# Nanobody variants against a bleomycin resistance family protein

Target, a bacterial bleomycin resistance family protein: MGGSGTDVTKAAVREQITHRWYTRPVLFVADVNRALRFYIDMLGFEKRWHEGDGAGKVCQVNRAECEIILCEDATRRDKARLFVELTGDGLSALRREIVERSVPSEKSWWGYDVIKIVDPDGNELLFPSAE

Starting nanobody, numbered sequentially along its chain: DVQLVESGGGLVQPGGSLRLSCAASGFTIDSYTMGWFRQAPGKEREFIGAIWPGSDVTFYAVSEWGRFTISRDNSKNTLYLQMNSLRPEDTAVYYCAANPGFGIAKPSSVDYWGQGTLVTVSS

In silico complex, binder last:
């Protein structure tokens, strides 16, 4: 399912990661538009593509190298946990955004300190925050 | 006319339980981020947790406690806070909070407050 591209195989508009393993997690959500609002407005992601000219049930959001596919399926109860590694500058920006946007967040312990943010569907983003 | 009215506070022994209610009027609580705060004597207002609009997913500032549970009854337009294994340090005024957006973790982001209900945990 390509985003705005008309043909997913065209080399001029797409560079493939063909020599390394690369992943894009799929997070199941009950309402893709609600999830989009959370990821864009609270966490600063940008929508990369959205099937059905923006009316479909599957889309992708990106922030820097973090790419997440949001898939609307209210029958799925699996909750994802994603560790998102940030540079020192990235972590400082995250902390500022949490304050500025009043993002609910939690300190968690995984053998080191982690900032945990839970999306409206119960998926967790875990940001190592050890000092 | 938006209004939040908390009830269920009172005096309770350590180890006891209380359920706080927050009856909302003037809006549908399922469309808002709903949350609980508390303010102990001499302390700043502290975020406890919230429940997301249109979902049963809750988030807690201190999820490792396990003692507090937030829930919502849309048919009664009421938010609940179940508090178990209460300790003297839980003594505080508990506030219901609402925000039409997702930002609720700080008092400054709350659009609507209840008047609060006092919980005293004392032997």

All structures and binding outcomes here were predicted by a model, and none was measured in an assay.

1. P53E+I104Q changed two binder residues that hydrogen-bonded through their backbones: Pro53 in CDR2 to target Arg34, and Ile104 in CDR3 to the backbone of target Ser102. With these mutations, the complex was predicted to form far less readily. No reliable binding geometry emerged, and neither mutation could be blamed separately. The starting design remained the template, the best design so far.

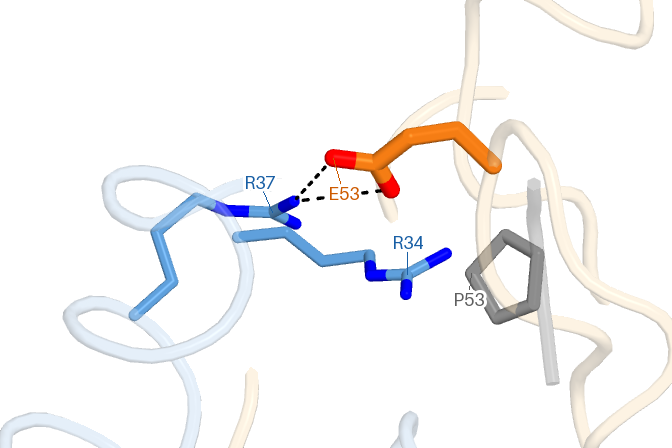
P53E near target Arg34 and Arg37, with the old side chain gray, the new one orange and target residues blue. Throughout, dashed lines are the polar contacts of just the one model drawn; the description keeps to bonds found in a majority of the models.

2. A105V enlarged a CDR3 alanine that lay against target Pro104 and shared a backbone hydrogen bond with target Ser102. It seemed to leave predicted affinity far lower. The model could not place the binder with confidence, perhaps because branched valine needed more room than this close approach of backbones allowed. The template kept Ala105.

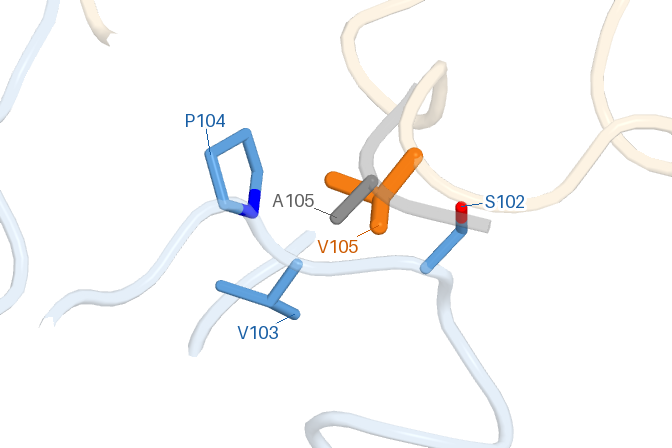
A105V beside target Ser102, Val103 and Pro104.

3. W52Y replaced a CDR2 tryptophan that rested on target Phe38, Pro104, Asp119 and Pro120. Calculations indicated that it favored complex formation, and the variant became the template. Tyr52 packed against target Phe38, Val118, Asp119 and Pro120 and hydrogen-bonded to the Val118 backbone, although both it and binder Ala105 lacked the earlier packing on target Pro104. A smaller ring with a polar tip plausibly suited this mix of nonpolar surface and exposed backbone.

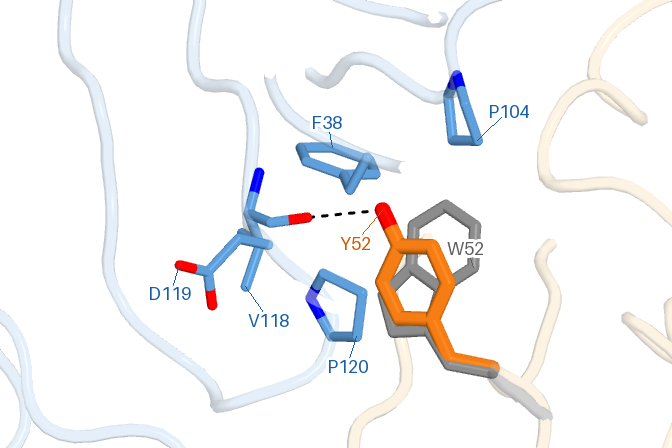
W52Y among target Phe38, Pro104, Val118, Asp119 and Pro120.

4. S31D+G103A altered Ser31 in CDR1, which had no stable target contact, and Gly103 in CDR3, which grazed target Met42, Arg101 and Ser102. In this variant, predicted recognition of the target was better, and both mutations entered the template. The contacts were unchanged and did not explain the gain. Alanine might have stiffened the loop, or aspartate might have improved the balance of charge.

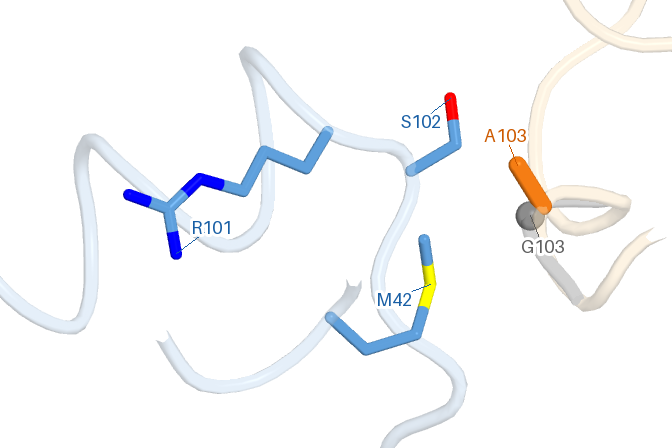
G103A near target Met42, Arg101 and Ser102.

5. K106Q+S109G changed two CDR3 residues. Lys106 had hydrogen-bonded to the backbone of target Val99 and leaned on target Ser102, while Ser109 had hydrogen-bonded to that same serine. With this pair, the binder was expected to grip the target better, and it became the template. Gln106 packed against Val99 and Ser102, Gly109 only brushed Ser102, and binder Gly54 lost its backbone bond to target Arg34. Relief of crowding or removal of a charge may have outweighed the lost hydrogen bonds.

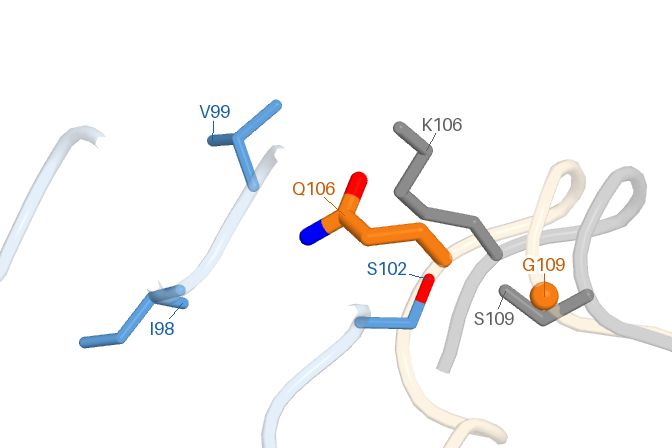
K106Q+S109G beside target Ile98, Val99 and Ser102.

6. Y52F+S55Y altered CDR2, where Tyr52 and Ser55 hydrogen-bonded to the target backbone at Val118 and Pro120, respectively. Per the model, binding moved sharply downward relative to the template, which was retained. No dependable pose was found. Phenylalanine lacked the hydroxyl needed for the first bond, and tyrosine may have been too bulky at position 55, but either could have caused the drop.

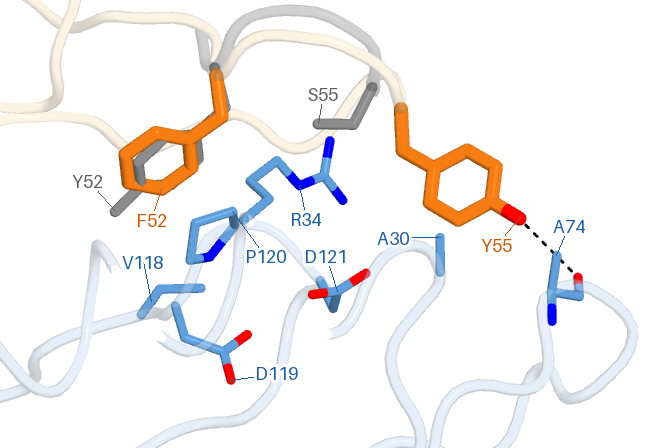
Y52F+S55Y with target Arg34, Val118, Asp119, Pro120 and Asp121.

7. F59R+G109Q replaced Phe59 in CDR2, which lay on target Pro104 and Glu106, and Gly109, which skimmed target Ser102. After these mutations, the complex was predicted to form much less readily, and neither was kept. The binder's placement was uncertain. Arginine might have paired with target Glu106, but lost aromatic packing, added bulk at position 109, or both apparently mattered more.

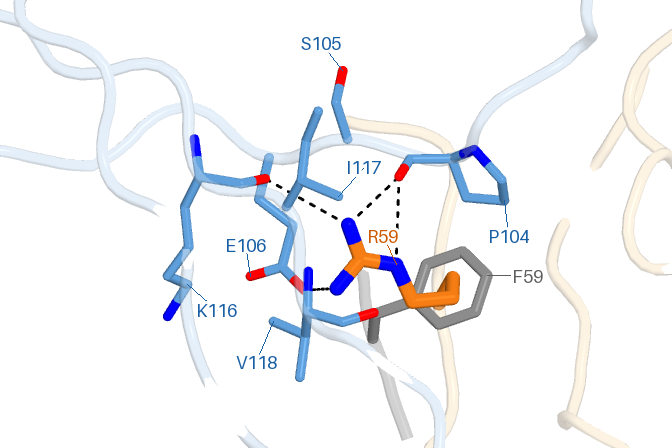
F59R near target Pro104, Glu106, Lys116 and Val118.

8. P53E+S55E put glutamates in place of Pro53, whose backbone bonded to target Arg34, and Ser55, which bonded to the backbone of target Pro120. The pair seemed to leave predicted affinity about where it was, so the template stood. Glu53 kept the backbone bond and added packing and a salt bridge with Arg34, whereas Glu55 made only glancing contacts. Binder Phe102 lost its packing on Arg34, and binder Phe59 reached target Val118. Gains and losses may have canceled. Since Glu53 was tolerated here, I104Q became the likelier cause of the drop in round 1.

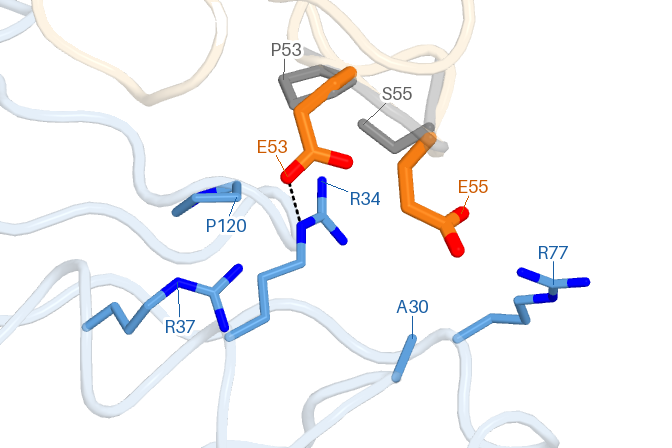
P53E+S55E with target Ala30, Arg34, Arg37, Arg77 and Pro120.

9. Q106I exchanged the CDR3 glutamine lying against target Val99 and Ser102 for a branched, nonpolar residue. Calculations indicated that it disfavored complex formation, and Gln106 stayed. Ile106 touched the same partners. In the binder framework, however, Ser63 lost its hydrogen bond to target Glu106 and its packing on target Ser108, while Val62 met target Lys107. Isoleucine may have shifted how the whole binder sat.

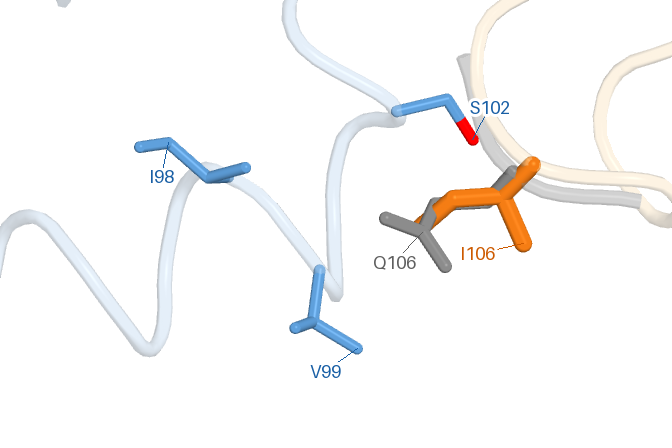
Q106I beside target Ile98, Val99 and Ser102.

10. Y52W+S108E replaced Tyr52, which packed on target Val118 and bonded to its backbone, and the binder's Ser108 in CDR3, which grazed target Ser102. Modelled recognition was far poorer in this variant, and it was set aside. Trp52 left Val118 and bonded to the backbone of target Asp119, while Glu108 found no lasting partner. Framework residues Ala61 and Ser63 lost their backbone bonds to target Lys107, suggesting that the larger ring might have eased the framework away from that strand.

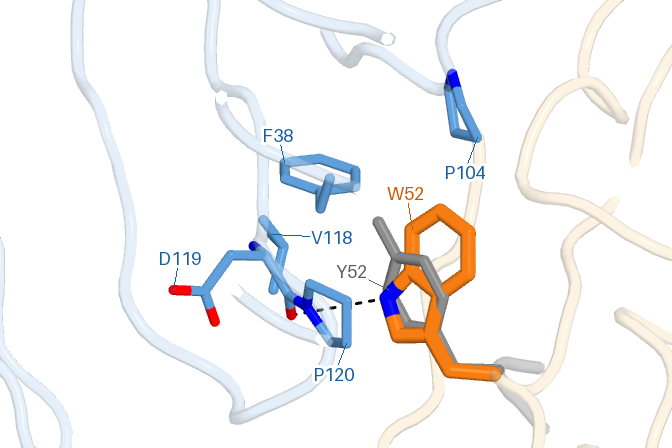
Y52W among target Phe38, Pro104, Val118, Asp119 and Pro120.

11. T58S+S108K changed two peripheral binder residues: Thr58 in CDR2, lightly touching target Glu106, and Ser108, lightly touching target Ser102. With these mutations, the binder was predicted to grip about the same, and the template was unchanged. Ser58 still only brushed Glu106, and Lys108 skimmed target Val99, Glu100 and Ser102 without forming a salt bridge. Both probably contributed little from the rim.

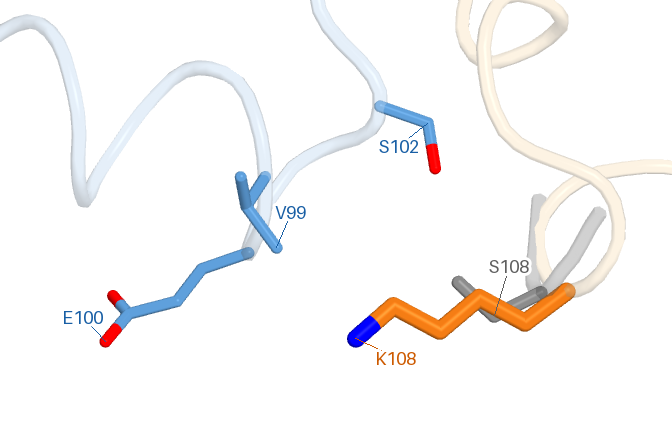
S108K near target Val99, Glu100 and Ser102.

12. Y52W+A103G restored two starting residues, replacing Tyr52 on the patch around target Val118 and Ala103 at the edge of target Met42, Arg101 and Ser102. Per the model, binding moved downward, so the template held. Gly103 made the same faint contacts, and Trp52 bonded to the Val118 backbone but no longer packed on that residue. Binder Gly54 and Ala105 regained their starting contacts, yet the framework bonds to target Lys107 vanished again. Tyrosine's advantage thus seemed to involve overall fit as well as a hydrogen bond.

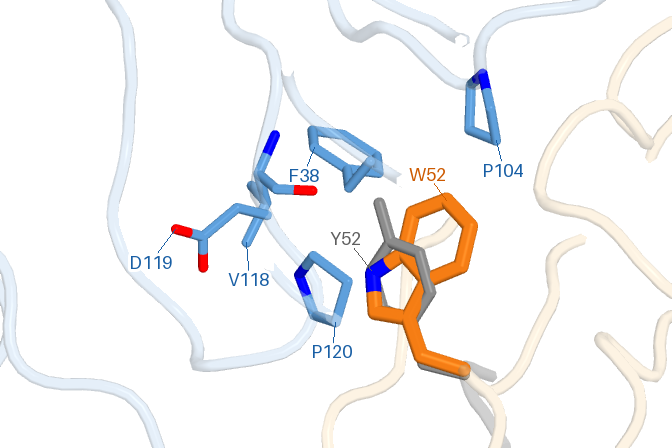
Y52W with target Phe38, Pro104, Val118, Asp119 and Pro120.

13. Y52I+Q106M substituted aliphatic residues for Tyr52, which contacted target Phe38, Pro104 and Val118 through Pro120, and Gln106, which contacted target Val99 and Ser102. The pair appeared to leave computed affinity far lower and was not carried forward. There was no trustworthy pose to inspect. Isoleucine offered neither a flat ring nor a hydroxyl, a plausible cause, though methionine could also have contributed.

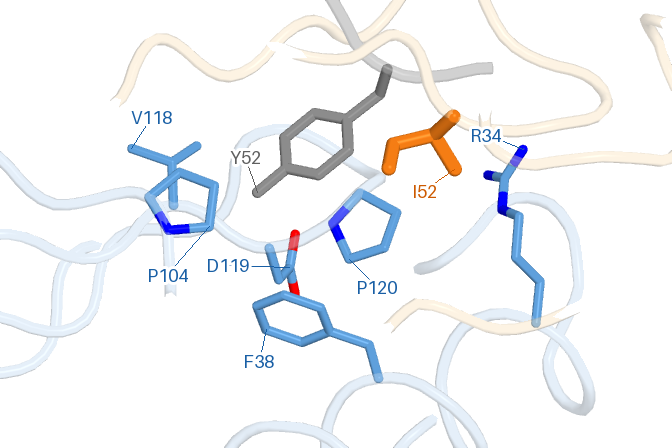
Y52I among target Arg34, Phe38, Pro104, Val118, Asp119 and Pro120.

14. S55D+A103V changed Ser55, hydrogen-bonded to the backbone of target Pro120, and Ala103, in faint contact with target Met42, Arg101 and Ser102. Calculations indicated that the pair strongly disfavored complex formation, and the template remained. The model settled on no convincing arrangement. Charged aspartate could not donate serine's hydrogen bond to a carbonyl, and valine might have crowded CDR3, but their effects were not separated.

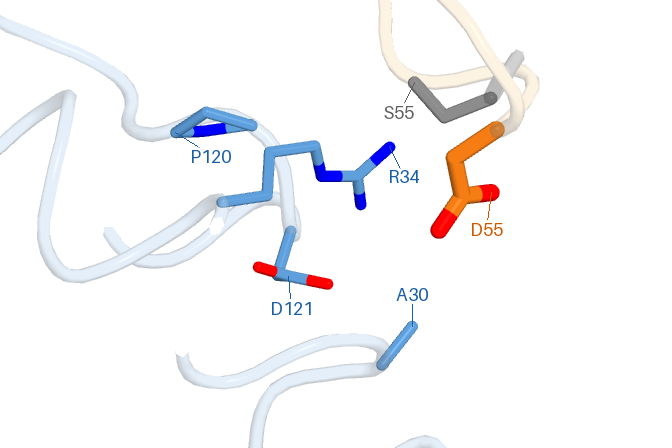
S55D near target Ala30, Arg34, Pro120 and Asp121.

15. G109E added a long acidic side chain where the CDR3 glycine had scarcely reached target Ser102. Predicted recognition was far poorer, and Gly109 was kept. Glu109 gained a hydrogen bond to Ser102, but binder Tyr52 lost its packing on target Pro104 and Val118 and its bond to the Val118 backbone. Accommodating glutamate probably disturbed a more valuable part of the interface.

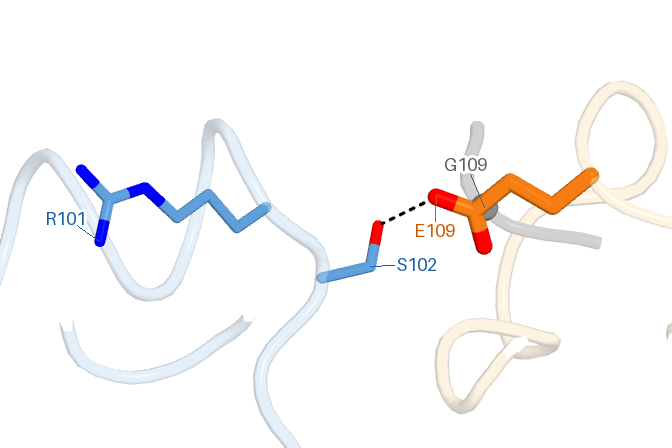
G109E beside target Arg101 and Ser102.

The best design overall was the template from round 5, carrying S31D+W52Y+G103A+K106Q+S109G. Its interface was modelled with confidence, and its predicted binding was far better than that of the start.

Final sequence: DVQLVESGGGLVQPGGSLRLSCAASGFTIDDYTMGWFRQAPGKEREFIGAIYPGSDVTFYAVSEWGRFTISRDNSKNTLYLQMNSLRPEDTAVYYCAANPGFAIAQPSGVDYWGQGTLVTVSS

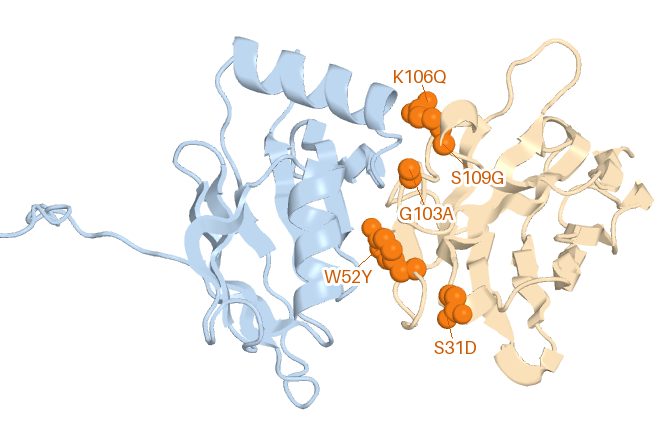
The final complex, with the target pale blue, the binder pale orange and side chains that differ from the start as orange spheres.

The predictions favored an interface carried by aromatic side chains and backbone hydrogen bonds. Tyrosine was the preferred residue at binder position 52, covering target Phe38, Pro104 and Val118 through Pro120 while bonding to the Val118 backbone. Binder Phe59 lay on target Pro104 and Glu106, binder Val57 on the turn at target Pro120, and binder Phe102 on the target helix from Arg34 to Met42, although the last two were never varied. Serine, a small hydrogen-bond donor, suited position 55. Backbone bonds joined binder Pro53 to target Arg34, binder Ile104 and Ala105 to target Ser102, and framework Ala61 and Ser63 to target Lys107.

In CDR3, the predictions favored alanine over valine at 105, glutamine over isoleucine at 106, and glycine over glutamate at 109. Ala103 and Asp31 were supported only in combination with other changes, while Ser58 and Lys108 were tolerated together. The modelled results argued against replacing Tyr52, against adding bulk at 105 or 109, and against accepting a new polar contact that cost the tyrosine or the framework its hold on the target.